A binder for this site on a Chitinophaga globin has to deal with a chemically mixed surface. Aromatic and methionine side chains lie among acidic residues and glycine-containing loops, and covering the nonpolar parts risks stripping water from their polar neighbours.

Target sequence: MAQKETRVITVVDQKITGLPRGTYALLELYCTDLDCDCRNVYINVINQAFDAPLATISYGWEELAFYKEWMGGDDEMLAEFKGPALTTFATQSQFAQRWLEILTDILNTDVAYVNRLQQHYQLVKTSIKDKQIKK

Starting nanobody (VHH): QVQLQESGGGLVQAGGSLRLSCAASGRTDSILYMGWFRQAPGTEREFVAAIRWLTGSTYYADSVKGRFTISIDKAKNTVYLQMNSLKPEDTAVYYCAAVTRDPDHPPKRYWGQGTQVTVSS

Modelled complex:
Amino acid sequence: MAQKETRVITVVDQKITGLPRGTYALLELYCTDLDCDCRNVYINVINQAFDAPLATISYGWEELAFYKEWMGGDDEMLAEFKGPALTTFATQSQFAQRWLEILTDILNTDVAYVNRLQQHYQLVKTSIKDKQIKK
Amino acid sequence: QVQLQESGGGLVQAGGSLRLSCAASGRTDSILYMGWFRQAPGTEREFVAAIRWLTGSTYYADSVKGRFTISIDKAKNTVYLQMNSLKPEDTAVYYCAAVTRDPDHPPKRYWGQGTQVTVSS
């Protein structure tokens, strides 16, 4: 399911995009803690020509008010958690800021993609819950 | 996994002071922020103060700014909330919270059990 629905972006023109030509996968990472209602995803931008992700981006699909209640009213902390934002603890490539711009546009305009992120989040939580119930 | 243990709550007269402590244990190397929330009966839990674990940068709700001070002791994995000039409206259960992050996992938030602070007029 998740592998089948992984977003892929092909970059054709480096001069227009500012990115190396090639195919990039947007890999999704979700929290597996059933007691955590974070509603957040890490998106790793992957290209086989590179040994590490070109960007790691944090994104929350709920409105700002949800994250304000979740972690408090500090605008800087809130902006980093709600995102989309480059994570401060991951090594980011020289292309990371450009990928943040691209992902921000996609997340703001592609409702189907954002809906899939939410569905994948729920599938992960459901999968963990099912394993715990069988015990 | 992070476990949080609060202490320091109690009864104090208006204008008085209290110091809350919250000791963290477990995977404390992944802590990004620690902070305090409070909840009075019949109200929603509200943000009070937070501190970035590595830098020491602090953040406060407007209602407590200038009266409350958050600080850390990294050696003891402990965060403190110094509450001065207490008012009856500060009466609440105070919860310690920690937000963890690492390269392979999205953020998690952990809660303590809470400690009662009661400010009499």

All structures and binding effects described here are computed predictions rather than laboratory measurements. Residues are numbered sequentially along each chain, not by an antibody scheme. Each trial makes substitutions in the parent sequence, the best nanobody so far, and is compared with it.

## Trial 1: Y33H + R52W

What follows from Y33H in CDR1 together with R52W in CDR2?

Result: Computed binding is about the same. Neither the starting nanobody nor this variant can be placed reliably on the target, so there are no contacts to compare. The starting design remains the parent sequence.

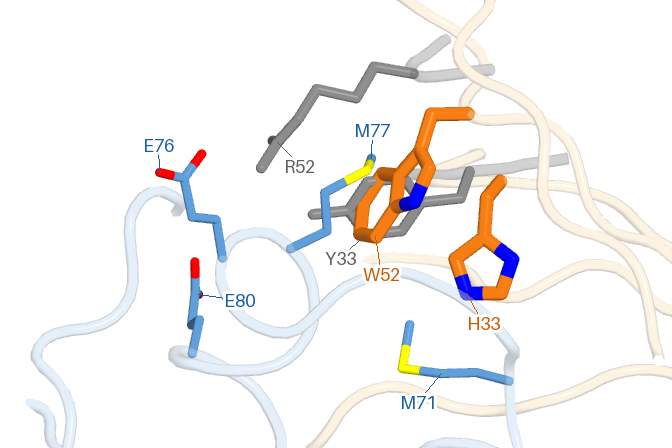
Y33H + R52W near target M71, E76, M77 and E80, with old side chains in gray, new ones in orange and target residues in blue. These views use one predicted model apiece and draw its polar contacts as dashes; only those that persist from model to model count as bonds in the text.

## Trial 2: L32Y + D102S

How does the design respond to L32Y in CDR1 and D102S in CDR3?

Result: Computed binding goes up. The nanobody now takes a defined position, with its Y32 against target M77 and its S102 just grazing target Y42 and F89. A larger aromatic surface may help, as may removing a negative charge facing an acidic site, but the two effects cannot be separated. Both substitutions are carried forward.

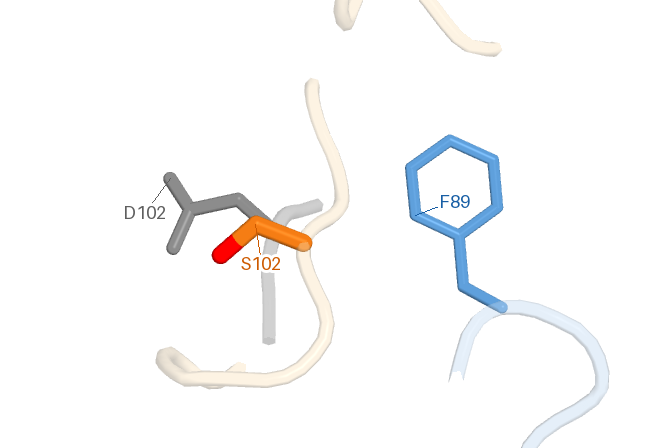
D102S beside target F89.

## Trial 3: A50P

What does A50P, a proline at the start of CDR2, do?

Result: It gives a predicted gain. Binder A50 has no consistent contact, whereas P50 rests against G72 in a target loop. Binder F47 also reaches target K68 and binder V99 reaches target W70, although binder Y33 loses a hydrogen bond to the target M71 backbone. Glycine leaves room for close approach, and the rigid proline ring plausibly fills it. A50P joins the parent sequence.

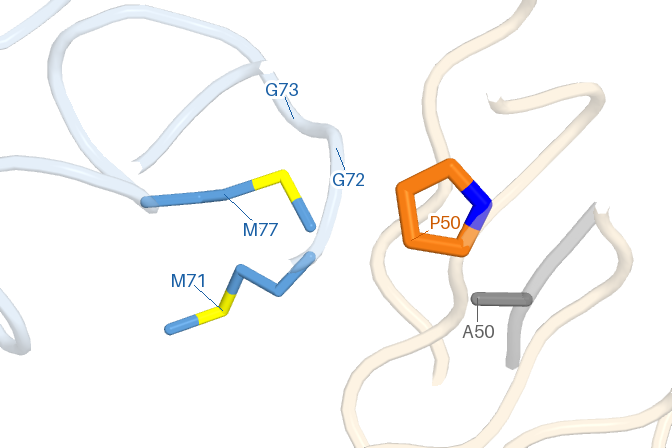
A50P with target M71, G72, G73 and M77.

## Trial 4: S30V

What happens when S30V puts a branched, nonpolar side chain in CDR1?

Result: Predicted binding is essentially unchanged. Neither serine nor valine makes a lasting contact here, and new packing between binder Y32 and target F89 brings no evident benefit. The parent sequence stays.

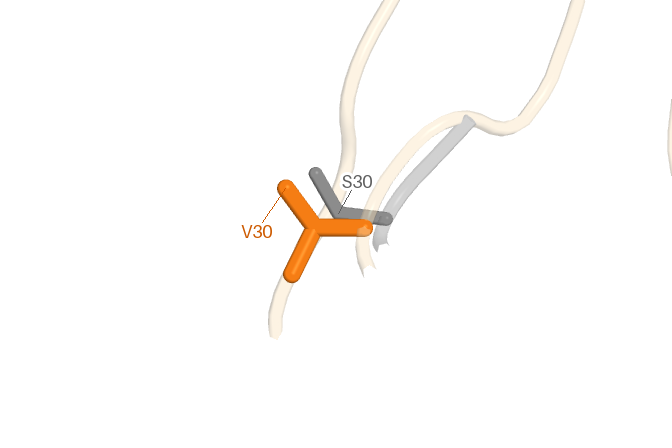
S30V, with no target residue close enough to draw.

## Trial 5: Y33M + P106I

How does the nanobody fare with Y33M in CDR1 and P106I in CDR3?

Result: Computed binding goes down. Binder Y33 lies against target M71 and M77, while M33 reaches only M71. Binder P106 fits against target L29, Y30 and Y42; I106 trades L29 for C31, and the neighbouring binder H105 loses its own contact with C31. Both replacements are hydrophobic, so shape probably matters, though either could cause the loss. Neither is kept.

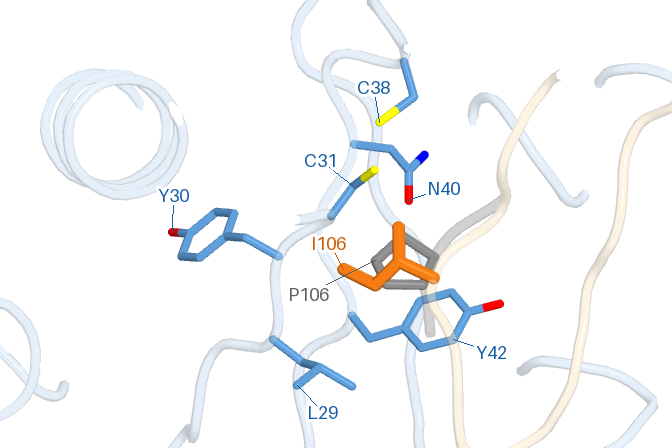
P106I among target L29, Y30, C31, N40 and Y42.

## Trial 6: P107D + R109P

What is the effect of P107D + R109P, both in CDR3?

Result: The predicted loss is large. In the parent sequence, P107 contacts target Y42 and F81, and R109 lies against target W70 and hydrogen bonds to its backbone. The variant has no dependable binding position at all. Aspartate would bring charge to an aromatic patch, while proline cannot donate a hydrogen bond and may distort the loop. Either could be responsible, and both are discarded.

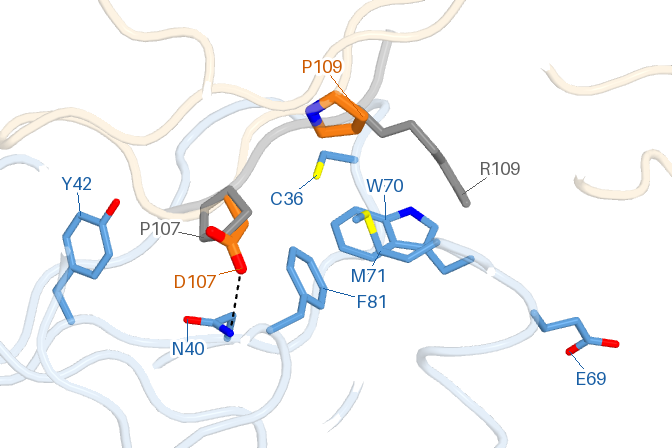
P107D + R109P with target N40, Y42, W70, M71 and F81.

## Trial 7: Y32R

What does Y32R, a positive charge in CDR1, change?

Result: Computed binding holds about level. Binder Y32, which in the current parent sequence hydrogen bonds to target E80, gives way to an arginine resting on target F89. Binder Y33 also loses contact with target M71. No salt bridge appears, a reminder that opposite charges do not pair merely by being nearby. Y32 stays.

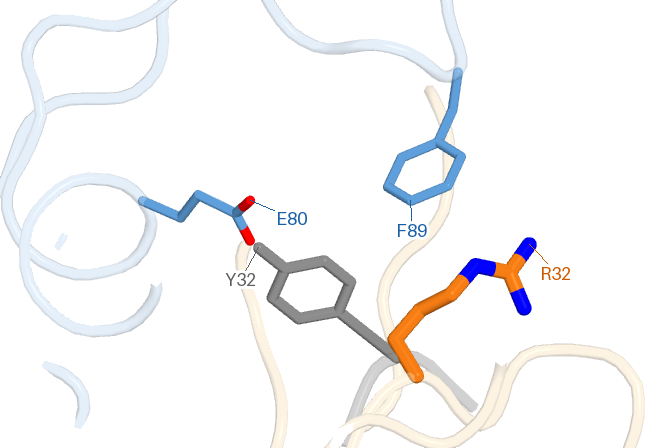
Y32R near target E80 and F89.

## Trial 8: P106S

How does P106S, a small polar substitution in CDR3, affect the design?

Result: It brings a predicted loss. Binder S106 hydrogen bonds to the target C31 backbone and touches target N40 and Y42, but gives up proline's contacts with L29 and Y30. Packing of binder H105 on target C31, and of binder Y33 on target M77, also disappears. Both serine and isoleucine lose L29 and the H105 contact, suggesting that proline supplies a snug fit and shapes the loop. P106 is retained.

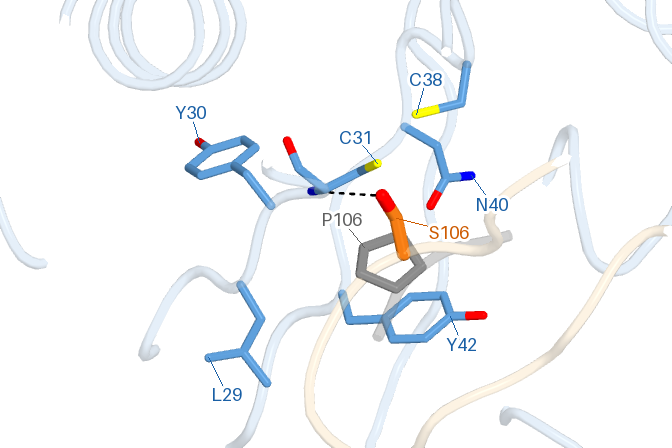
P106S among target L29, Y30, C31, N40 and Y42.

## Trial 9: R101I + P103L

What comes of R101I + P103L, two aliphatic substitutions in CDR3?

Result: There is no clear change in computed binding. Binder I101 contacts target F89 just as R101 does, while binder position 103 shifts from target F89 to A90. In this parent sequence arginine appears to serve mainly as packing surface, which isoleucine can also provide. The pair is not adopted.

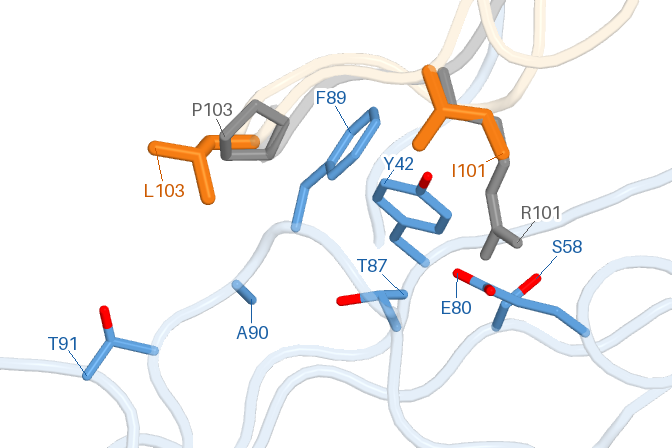
R101I + P103L with target Y42, E80, F89 and A90.

## Trial 10: Y59F

What happens when Y59F removes a hydroxyl group from CDR2?

Result: Predicted binding stays much the same. Either ring lies against G73 and D74 of the target loop, so the hydroxyl seems to add little. The parent sequence keeps Y59.

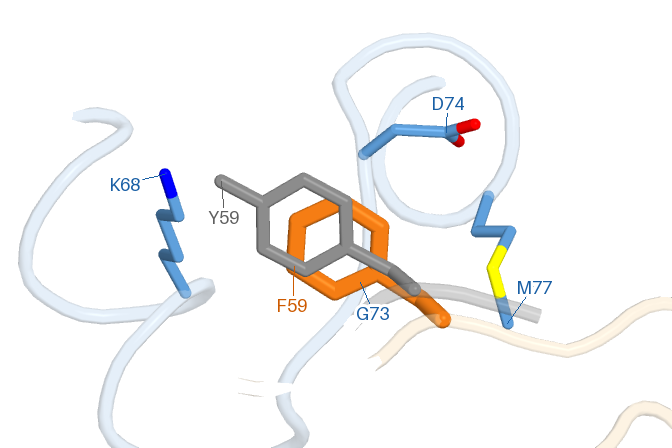
Y59F beside target K68, G73, D74 and M77.

## Trial 11: D104N + P107F

How does CDR3 perform with D104N + P107F?

Result: Computed binding goes up. Binder F107 keeps proline's contacts with target Y42 and F81 and extends to E80, while position 104 only brushes the target before and after. Binder R101 now meets target Y42, binder K108 meets target C31, and binder Y33 hydrogen bonds to the target M71 backbone. Contacts of binder Y33 with target M77 and binder F47 with target K68 are lost.

Phenylalanine plausibly fills the aromatic patch better, and asparagine removes a negative charge, but neither is tested alone. Both enter the parent sequence.

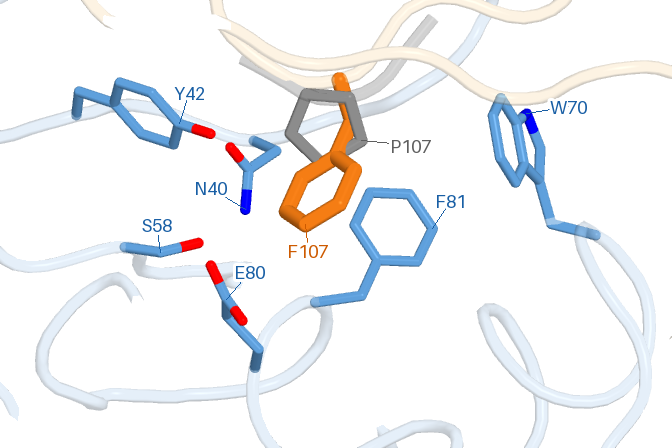
P107F among target N40, Y42, W70, E80 and F81.

## Trial 12: T55D

What does T55D, an added negative charge in CDR2, do?

Result: The outcome is a predicted gain. Neither residue holds a contact with the target, so direct interactions do not explain it. Elsewhere, binder Y32 gains a hydrogen bond to target E80, and binder Y33 packs against target M77 and moves its hydrogen bond from the M71 backbone to that of M77. Binder P50 and R52 lose contact with M77. An indirect adjustment of the loops is possible. T55D is carried forward.

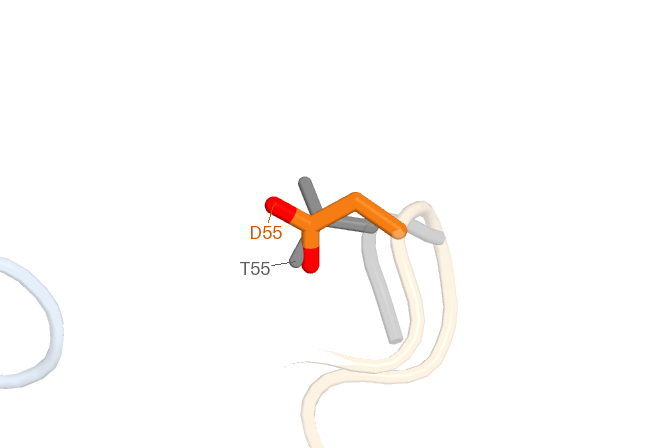
T55D, with no target residue near enough to show.

## Trial 13: S102A + F107N

What follows from S102A + F107N in CDR3?

Result: Computed binding goes down. Binder F107 spans target N40, Y42, E80 and F81, whereas N107 touches only W70. Binder A102 gains a backbone hydrogen bond to target Y42, and binder R52 a salt bridge to target E80. Binder Y33 shifts toward target E80 and F81, losing its M71 packing and M77 hydrogen bond, and binder S57 leaves M77.

The new polar contacts apparently cannot replace the aromatic packing, although S102A may share the blame. Neither substitution is kept.

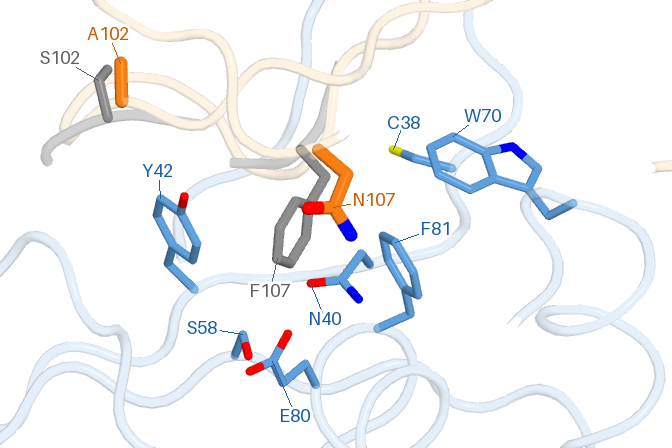
S102A + F107N with target N40, Y42, W70, E80 and F81.

## Trial 14: Y59F + R101Y

How does the design respond to Y59F in CDR2 with R101Y in CDR3?

Result: A predicted loss follows. Binder position 59 keeps its contacts. Binder R101 by now forms a salt bridge with target E80 and a hydrogen bond to T88, besides touching F89. Y101 contacts target Y42, E80 and F89 and hydrogen bonds to E80, but the salt bridge and T88 bond vanish, as does binder H105's bond to the target T32 backbone.

Since Y59F alone is neutral in trial 10, R101Y is the likelier cause. Isoleucine may be tolerated in trial 9 because arginine there has no salt bridge to lose. The parent sequence stands.

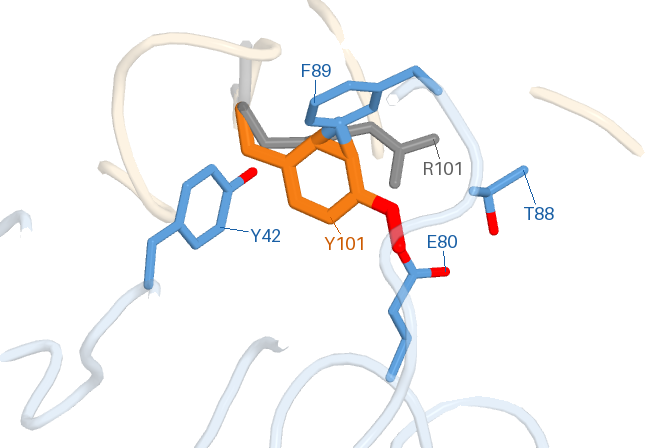
R101Y with target Y42, E80, T88 and F89.

## Trial 15: S30V

What does S30V in CDR1 do in the present parent sequence?

Result: Computed binding is again about level. As in trial 4, neither side chain engages the target consistently, and S30 stays.

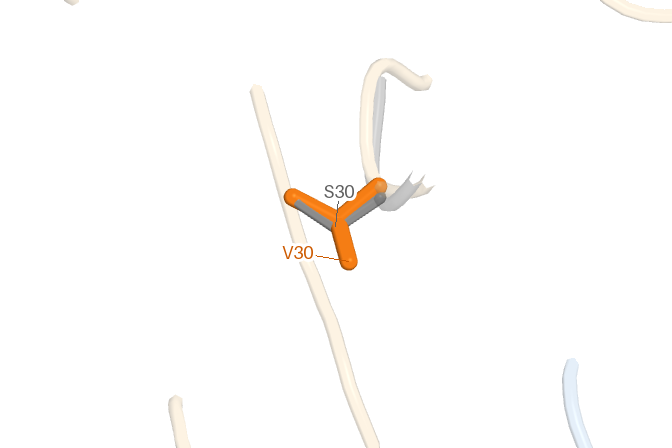
S30V, with no target residue within drawing range.

## What the target wants

The best design carries L32Y + A50P + T55D + D102S + D104N + P107F. It shows a large predicted gain over the start, with a confidently modelled interface.

Final sequence: QVQLQESGGGLVQAGGSLRLSCAASGRTDSIYYMGWFRQAPGTEREFVAPIRWLDGSTYYADSVKGRFTISIDKAKNTVYLQMNSLKPEDTAVYYCAAVTRSPNHPFKRYWGQGTQVTVSS

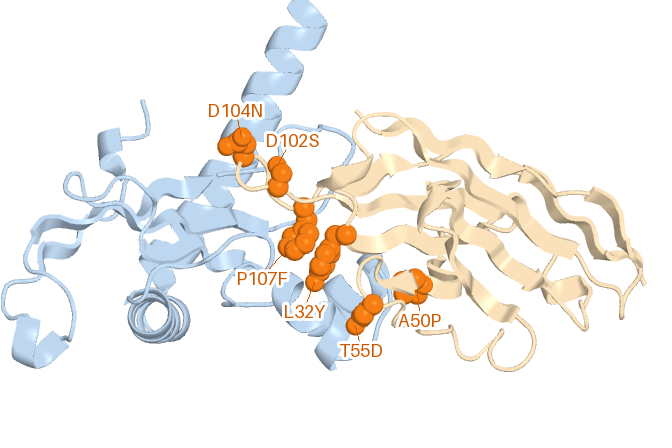
The final complex, with the target in pale blue, the binder in pale orange and side chains that differ from the start as orange spheres.

The predictions favor a CDR3 with closely fitting rings: proline at 106 against target L29, Y30, C31 and Y42, and phenylalanine at 107 against target N40, Y42, E80 and F81. Long basic side chains flank them. Binder R101 pairs with target E80, binder K108 pairs with target D33, and binder R109 hydrogen bonds to the target W70 backbone.

The target stretch from W70 to M77 is met mostly by aromatic and compact nonpolar residues. Binder Y33 covers its methionines, framework F37 and CDR3 V99 meet W70 and M71, and binder F47, P50 and Y59 lie along its glycines. At the edges, binder R52 pairs with target E76 and binder Y32 hydrogen bonds to target E80. Several of these roles rest on modelled contacts alone, and aspartate at binder 55 is favored without any steady contact.

Binder positions 30, 32 and 59 tolerate S30V, Y32R and Y59F. The predictions argue against replacing P106, placing small polar residues at 107, or giving up R101 once it forms its salt bridge, and paired substitutions suggest caution with Y33 and R109. They favor keeping well-fitted ring packing over trading it for an extra hydrogen bond.